# Redesigning a minibinder against a peptidyl-prolyl cis-trans isomerase

The binder covers a patch of this isomerase where strands, loops and a short helical stretch meet, presenting both hydrophobic and polar side chains.

Target sequence: MTKAIINTDSSTIELELFDNDAPGTVANFVKLAESGFYDGLTFHRVIDGFMAQGGCPNTREGATGMPGTGGPGYTIPCEINNRKHMAGTLSMAHAGKNTGGSQFFICHGPQPHLDGVHTVFGQASDIDKVLEIKGGTLINKVTIQK

Starting binder, a helical protein of 63 residues: SLSMAERFYPKLLKKFRESPPEEFKVFINKEFARVSMQATAEEYKEAKKVYDEFMRRLAAARQ

The two are predicted to dock like this:
């Protein structure tokens, strides 16, 4: 089972990654994490009762683009599956079908309107760690464990 | 400019009146997904109130 550890200024989030349900999405996330892509980015968009969103390279210190508009220079296809958006669900952000890149979000609770629209690719083990994330929280490091 | 609720509500009302319940459910979920992923916190709260209202109306109509 592939796990991810997101170490932040606010908390440490442990995630199970769903290799079988979203293989391309998980592989992309693992590649970006292992290359240090997420290190130094922030959770730039946090809405209480909804989700915490991060992974935009425009949130890196010194970046010139608008937060939320950036990605890794490519897109990946959606991998819609039967997983539901519940508390702690890790899912891929996008601006429409097949436009996801690096940005992801972790749900604060059930978000059934997102089911079948966004690729669910993981689950946080402890929702309280997710709820400690506030807008602007720094991602220090994302570690992958196999 | 128009609030999130003022832009969202009329579109949903028209679709609710024109569509079978299962088609409306698909429509409103897709629209709320689109709106919620781009909304500010305040816009999200407004849109969620409208979404919840129509989901209540949908449940009542299926009785």
């Amino acid at each position: 089972m592939t796990k991810a550890i997101i170490n932040t200024d606010s908390s440490t989030i442990e995630l199970e990654l769903f290799d079988n349900d979203a293989p391309g999405t998980v592989a992309n996330f693992v590649k970006l994490a292992e290359s240090g892509f997420y290190d130094g980015l922030t959770f730039h968009r946090v809405i209480d009762g909804f989700m915490a969103q991060g992974g935009c390279p425009n949130t890196r210190e010194g970046a010139t683009g608008m937060p939320g508009t950036g990605g890794p220079g490519y897109t990946i296809p959606c991998e819609i599956n039967n997983r539901k958006h519940m508390a702690g669900t890790l899912s891929m952000a996008h601006a429409g079908k097949n436009t996801g890149g690096s940005q992801f979000f972790i749900c604060h609770g059930p978000q059934p309107h997102l089911d079948g629209v966004h690729t669910v690719f993981g689950q946080a083990s402890d929702i309280d760690k997710v709820l400690e994330i506030k807008g602007g929280t720094l991602i220090n490091k994302v570690t992958i464990q196999k | 400019s128009l609030s999130m609720a003022e832009r969202f509500y009329p579109k949903l009302l028209k679709k609710f009146r024109e569509s079978p319940p299962e088609e409306f459910k698909v429509f409103i979920n897709k629209e709320f997904a689109r709106v919620s992923m781009q909304a500010t916190a305040e816009e999200y709260k407004e849109a969620k109130k409208v979404y919840d209202e129509f989901m209540r109306r949908l449940a009542a109509a299926r009785q």

All structures and binding outcomes here are computational estimates, and none has been measured. Each design alters the working design, the best so far, and is compared with it. Changed residues always belong to the binder.

## Phenylalanine in place of Met37, arginine in place of Gln38, leucine in place of Ala41

Do these changes strengthen binding?

Prediction: No, binding weakens greatly.

Met37, on helix 2, nestles among the target's Phe50, Phe105, Leu114 and His118. Loop residue Gln38 grazes target Arg45, and Ala41, on helix 3, meets target Ile47. The variant has no reliable bound structure. Crowding is plausible, but no single change can be blamed.

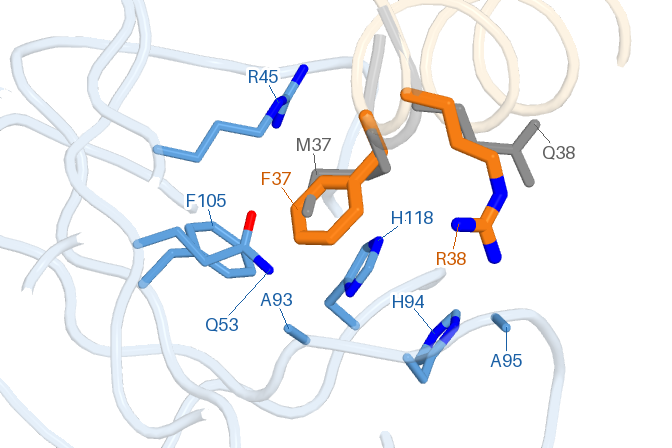
Positions 37 and 38 near target Arg45, Phe105 and His118, with old side chains gray, new ones orange and target residues blue. Each close-up shows one of several predicted models, with close polar atoms joined by dashes; some don't hold up in repeat predictions, and the text doesn't count them.

## Glutamate in place of Ala41, tyrosine in place of Lys45

Is binding preserved, improved or reduced?

Prediction: Improved.

Glu41 keeps alanine's contact with target Ile47. Lys45, also on helix 3, has no steady partner, whereas Tyr45 lies against Ile47 and hydrogen-bonds to the target's Asp48 backbone. A ring tipped with a hydroxyl suits both jobs and probably explains the gain. Both changes enter the working design.

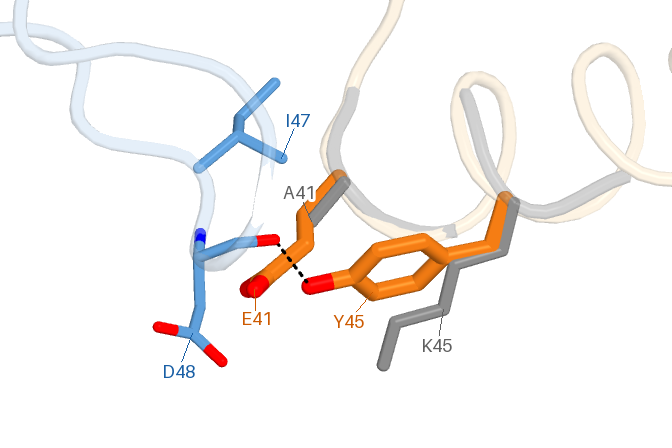
Glu41 and Tyr45 beside target Ile47 and Asp48.

## Arginine in place of Ala39, phenylalanine in place of Tyr44

Does this pair leave binding unchanged?

Prediction: No, binding goes down.

Loop position 39 keeps its backbone hydrogen bond to target Arg45, and Phe44, on helix 3, still covers target Ile47 and Phe50. However, the binder's Met37 loses its backbone bond to Arg45. Placing one positive charge near another may be unfavorable. Neither change is kept.

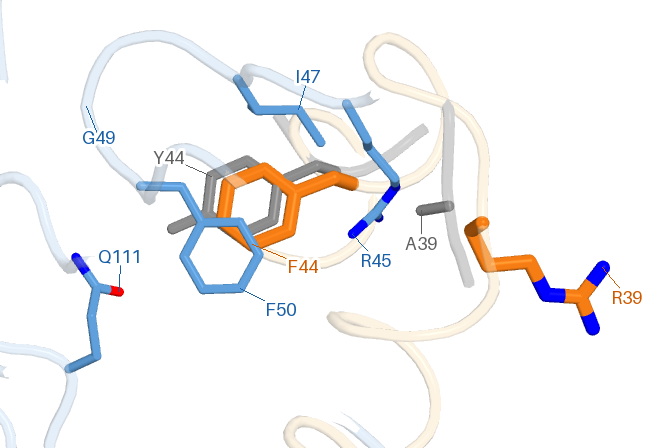
Arg39 and Phe44 with target Arg45, Ile47 and Phe50.

## Leucine in place of Phe8, tyrosine in place of Asn29, methionine in place of Arg62

Is this set affinity-enhancing, affinity-reducing or affinity-neutral?

Prediction: Affinity-enhancing.

On helix 2, Asn29 touches target His113, while the broader Tyr29 also reaches Pro112. Positions 8 and 62 make no steady target contact before or after, so tyrosine is the likeliest contributor, though it is not tested alone. All three changes carry forward, despite the loss of Met37's backbone bond to target Arg45.

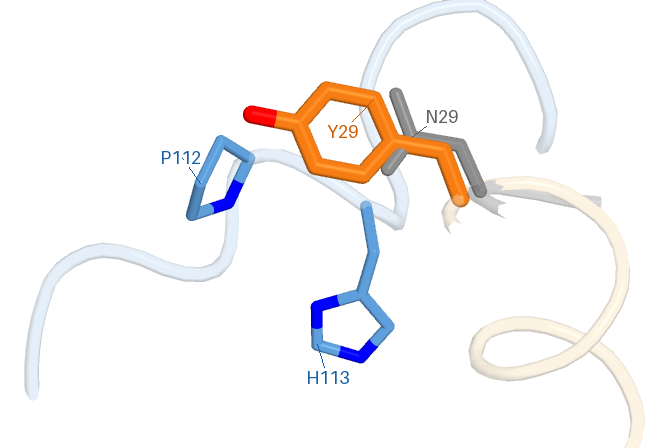
Tyr29 beside target Pro112 and His113.

## Tyrosine in place of Ala33, methionine in place of Tyr44

Does this pair bind more strongly than the working design?

Prediction: No, binding is far weaker.

Ala33, on helix 2, sits against target His113 and Val117, and Tyr44 covers target Ile47 and Phe50. No dependable complex emerges. A ring may overfill the first site while methionine covers the second less well.

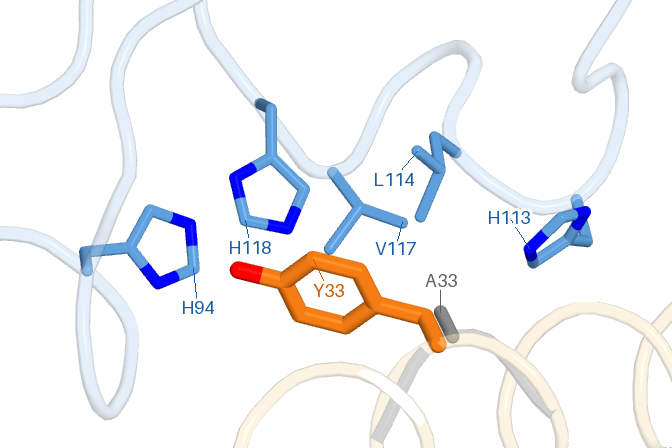
Tyr33, laid onto the earlier pose, near target His113, Leu114 and Val117.

## Glycine in place of Ala39, alanine in place of Glu41

Do these changes preserve, improve or reduce binding?

Prediction: They improve it.

Position 39 keeps its backbone bond to target Arg45, position 41 still meets target Ile47, and the binder's Gln38 gains a backbone bond to Arg45. Glycine's flexibility may help the loop settle, or removing glutamate may ease repulsion from target Asp48. Both changes join the working design.

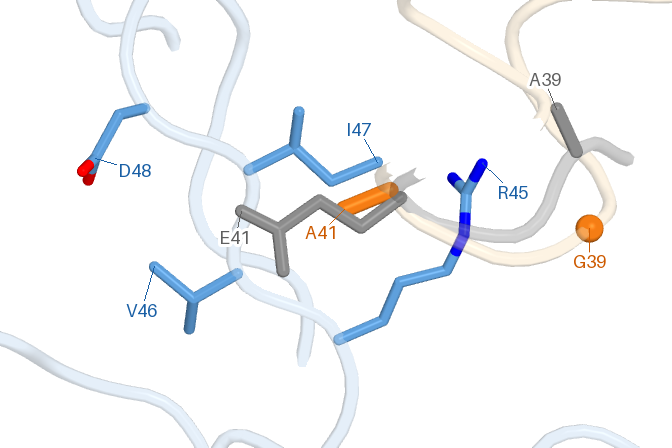
Gly39 and Ala41 near target Arg45, Ile47 and Asp48.

## Leucine in place of Ala41, glutamine in place of Tyr51

Does binding stay the same?

Prediction: No, it drops sharply.

Ala41 meets target Ile47, and Tyr51, on helix 3, only brushes target His113. The variant's placement is uncertain. Both designs containing Leu41 fare this way, while glutamate is tolerated, so leucine's branching may fit poorly. Losing Tyr51 could also disturb the binder's fold.

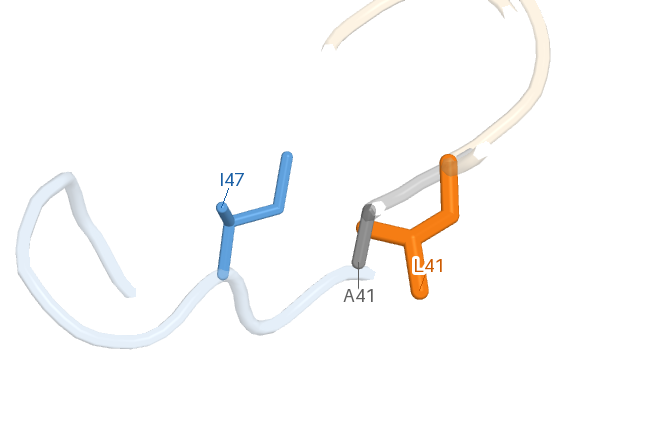
Leu41 beside target Ile47.

## Glutamine in place of Met37, serine in place of Gln38

Does this pair enhance affinity, reduce it or leave it alone?

Prediction: It reduces affinity greatly.

No convincing binding mode remains. Glutamine resembles methionine in length but brings a polar amide to the largely hydrophobic pocket of target Phe50, Phe105, Leu114 and His118. That seems costlier than shortening Gln38, which bonds to target Arg45 through its backbone.

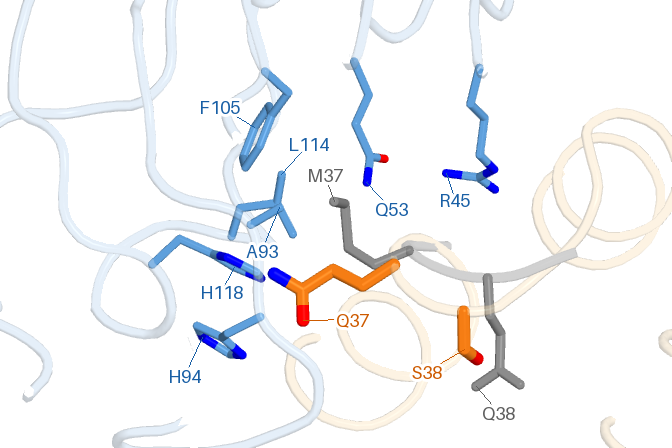
Gln37 and Ser38, laid onto the earlier pose, near target Arg45, Phe105 and Leu114.

## Tyrosine in place of Phe32, asparagine in place of Ser36

Does stronger binding result?

Prediction: No, much weaker binding.

Both positions lie on helix 2. Phe32 rests against target His113. Ser36 hydrogen-bonds to His113, touches target Phe50 and bonds through its backbone to target Arg45. The variant finds no trustworthy pose, perhaps because asparagine is too large for serine's niche.

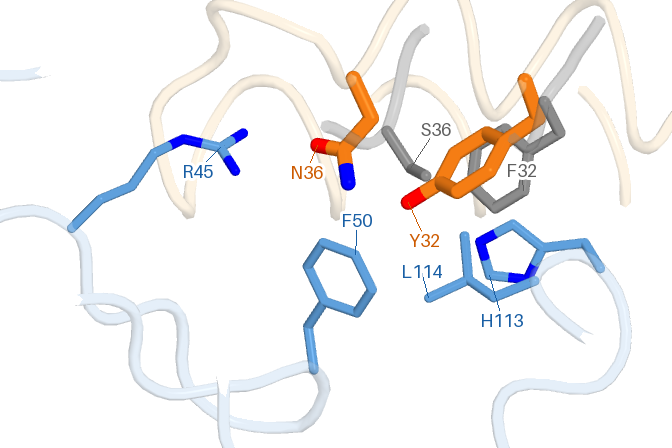
Tyr32 and Asn36, laid onto the earlier pose, near target Arg45, Phe50 and His113.

## Arginine in place of Tyr29, arginine in place of Tyr45

Is binding preserved, improved or reduced?

Prediction: Reduced.

Arg29 trades ring contact with target His113 for a hydrogen bond to the target's Pro112 backbone. The arginine at binder position 45 loses tyrosine's hold on target Ile47 and Asp48. The new bond apparently cannot make up for these losses.

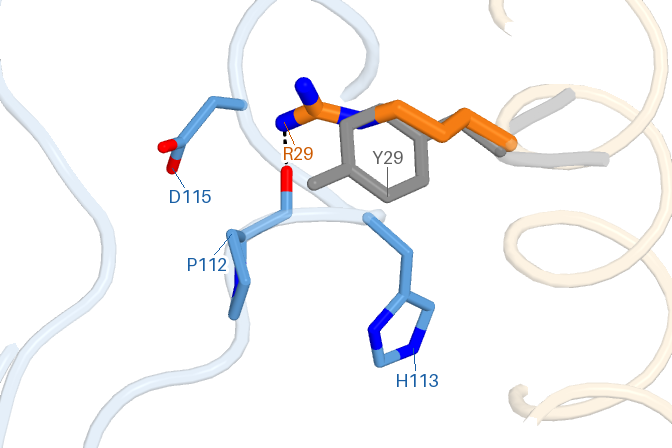
Arg29 near target Pro112, His113 and Asp115.

## Glutamine in place of Tyr29, asparagine in place of Ala33

Is binding unchanged?

Prediction: No, it falls a long way.

Gln29 still touches target His113. Asn33 leaves His113, keeps target Val117, reaches Leu114 and hydrogen-bonds to His118. The contacts alone do not explain so large a drop, though burying a polar amide may cost more than its bond returns.

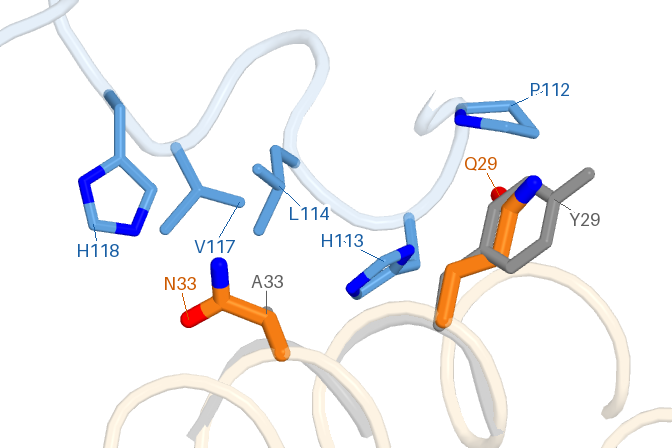
Gln29 and Asn33 with target His113, Leu114, Val117 and His118.

## Arginine in place of Ala33, arginine in place of Gln38

Is this pair affinity-enhancing, affinity-reducing or affinity-neutral?

Prediction: Affinity-reducing.

Arg33 lies along target Leu114 and Val117 and bonds to the His113 backbone, so a long, flexible chain can find room here. Arg38, however, loses the backbone bond to target Arg45 and only skims it and Ala95. Charge repulsion may contribute.

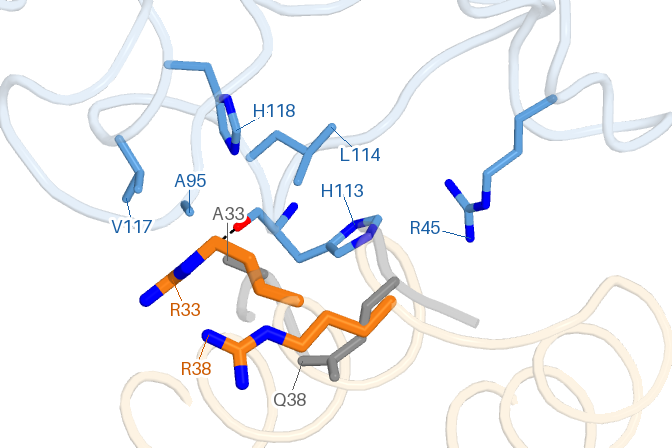
Arg33 and Arg38 with target Arg45, Ala95, His113 and Val117.

## Histidine in place of Phe32, threonine in place of Ser36

Do these changes strengthen binding?

Prediction: No, they weaken it severely.

The complex cannot be modelled reliably. Histidine offers target His113 a more polar ring, and threonine adds a methyl group beside serine's hydrogen-bonding hydroxyl. As with asparagine, extra bulk at position 36 is a plausible cause.

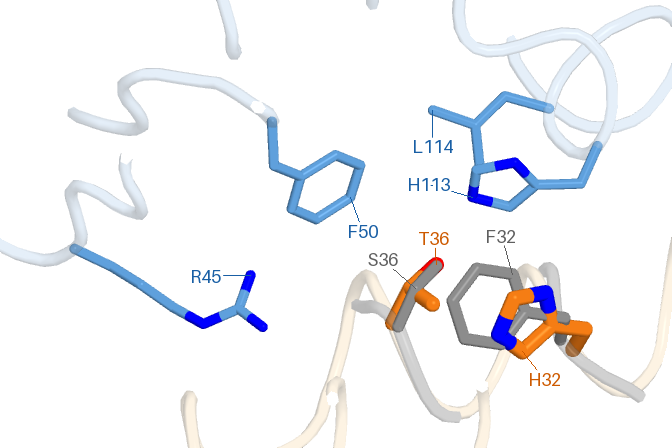
His32 and Thr36 near target Arg45, Phe50 and His113.

## Lysine in place of Tyr29, serine in place of Gln38

Does this pair preserve, improve or reduce binding?

Prediction: It reduces binding.

Ser38 retains the backbone bond to target Arg45, but Lys29 makes only glancing contact with target Pro112 and His113. Losing the ring is the likelier cause. Since Ser38 permits a bound structure here, suspicion in its earlier pairing falls more on Gln37.

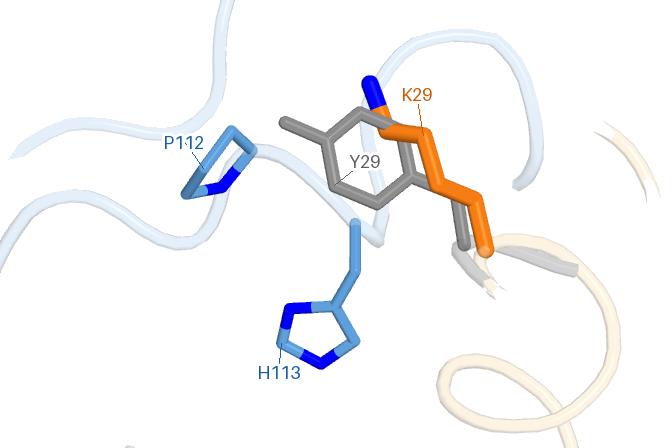
Lys29 near target Pro112 and His113.

## Tryptophan in place of Phe32, tyrosine in place of Gln38

Do these changes leave binding as it is?

Prediction: No, binding declines.

Trp32 still meets target His113, Tyr38 keeps the backbone bond to target Arg45, and the binder's Met37 regains its own. These contacts do not account for the decline.

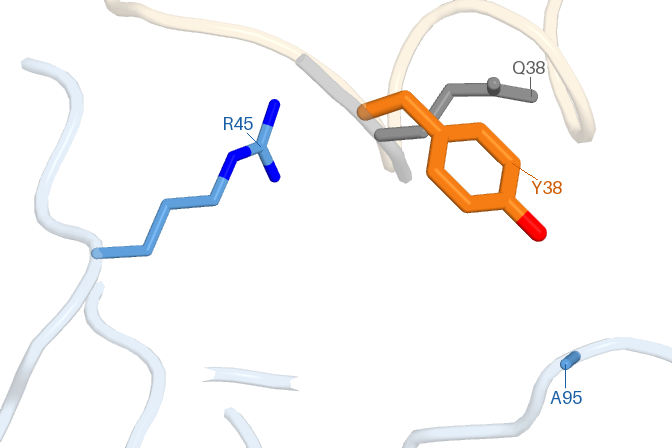
Tyr38 near target Arg45 and Ala95.

## Phenylalanine in place of Ala33, serine in place of Gln38

Does this pair enhance affinity, reduce it or leave it alone?

Prediction: It reduces affinity sharply.

No credible bound arrangement appears. Ser38 can keep its backbone bond to target Arg45 in another design, which points to Phe33. Like tyrosine, it probably cannot fit its rigid ring against target His113 and Val117.

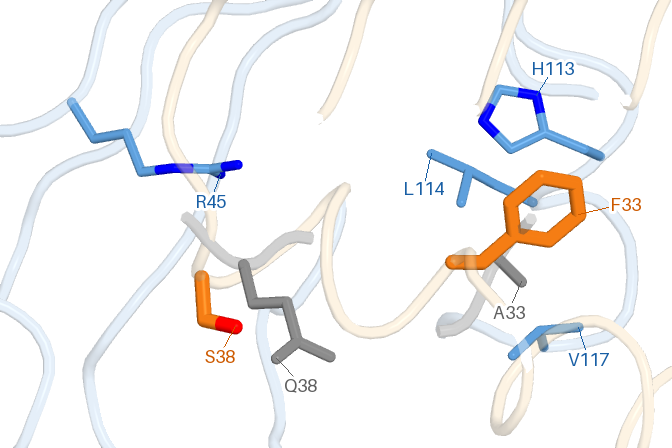
Phe33 and Ser38 near target Arg45, His113 and Val117.

## Tyrosine in place of Phe32, phenylalanine in place of Tyr51

Does this pair bind more strongly than the working design?

Prediction: No, binding weakens.

Tyr32 stays against target His113, but Phe51 loses tyrosine's faint contact there. The binder's Ala33 also parts from His113, and Met37 from target Leu114, suggesting that helix 2 shifts. The milder loss with Tyr32 here implicates Asn36 in their earlier pairing.

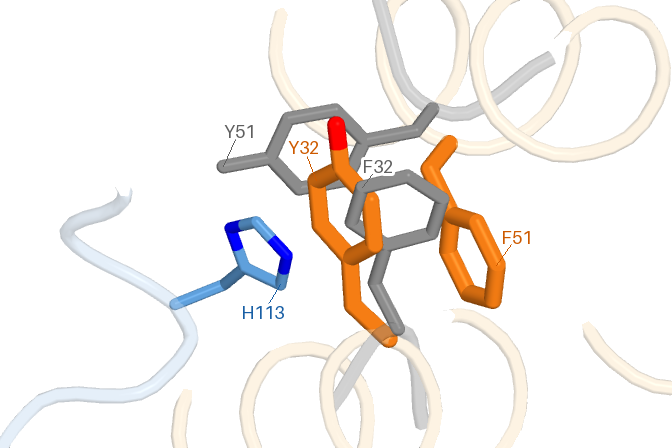
Tyr32 and Phe51 near target His113.

## The resulting binder and what the target wants

The best design carries Leu8, Tyr29, Gly39, Tyr45 and Met62. It has a confidently modelled interface and is predicted to bind far better than the starting binder.

Final sequence: SLSMAERLYPKLLKKFRESPPEEFKVFIYKEFARVSMQGTAEEYYEAKKVYDEFMRRLAAAMQ

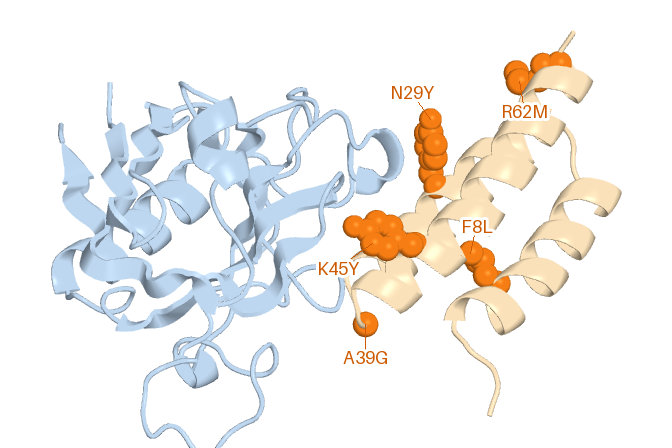
The final complex, with the target pale blue, the binder pale orange and side chains that differ from the start as orange spheres.

Around target His113, the predictions favor aromatic Tyr29 and Phe32, a small Ala33 and the compact hydroxyl of Ser36. They favor flexible, nonpolar Met37 in the pocket formed by target Phe50, Phe105, Leu114 and His118. Target Arg45 is held by the binder's backbone at Ser36, Gln38 and Gly39. Target Ile47 suits a small Ala41 alongside the rings of Tyr44 and Tyr45, the latter also bonding to the target's Asp48 backbone.

The predictions disfavor larger residues at 33 and 36, a ring or amide at 37, leucine at 41, arginine in the loop facing target Arg45, and flexible polar chains at 29 and 45. Because every design combines changes, these preferences for individual positions remain inferences.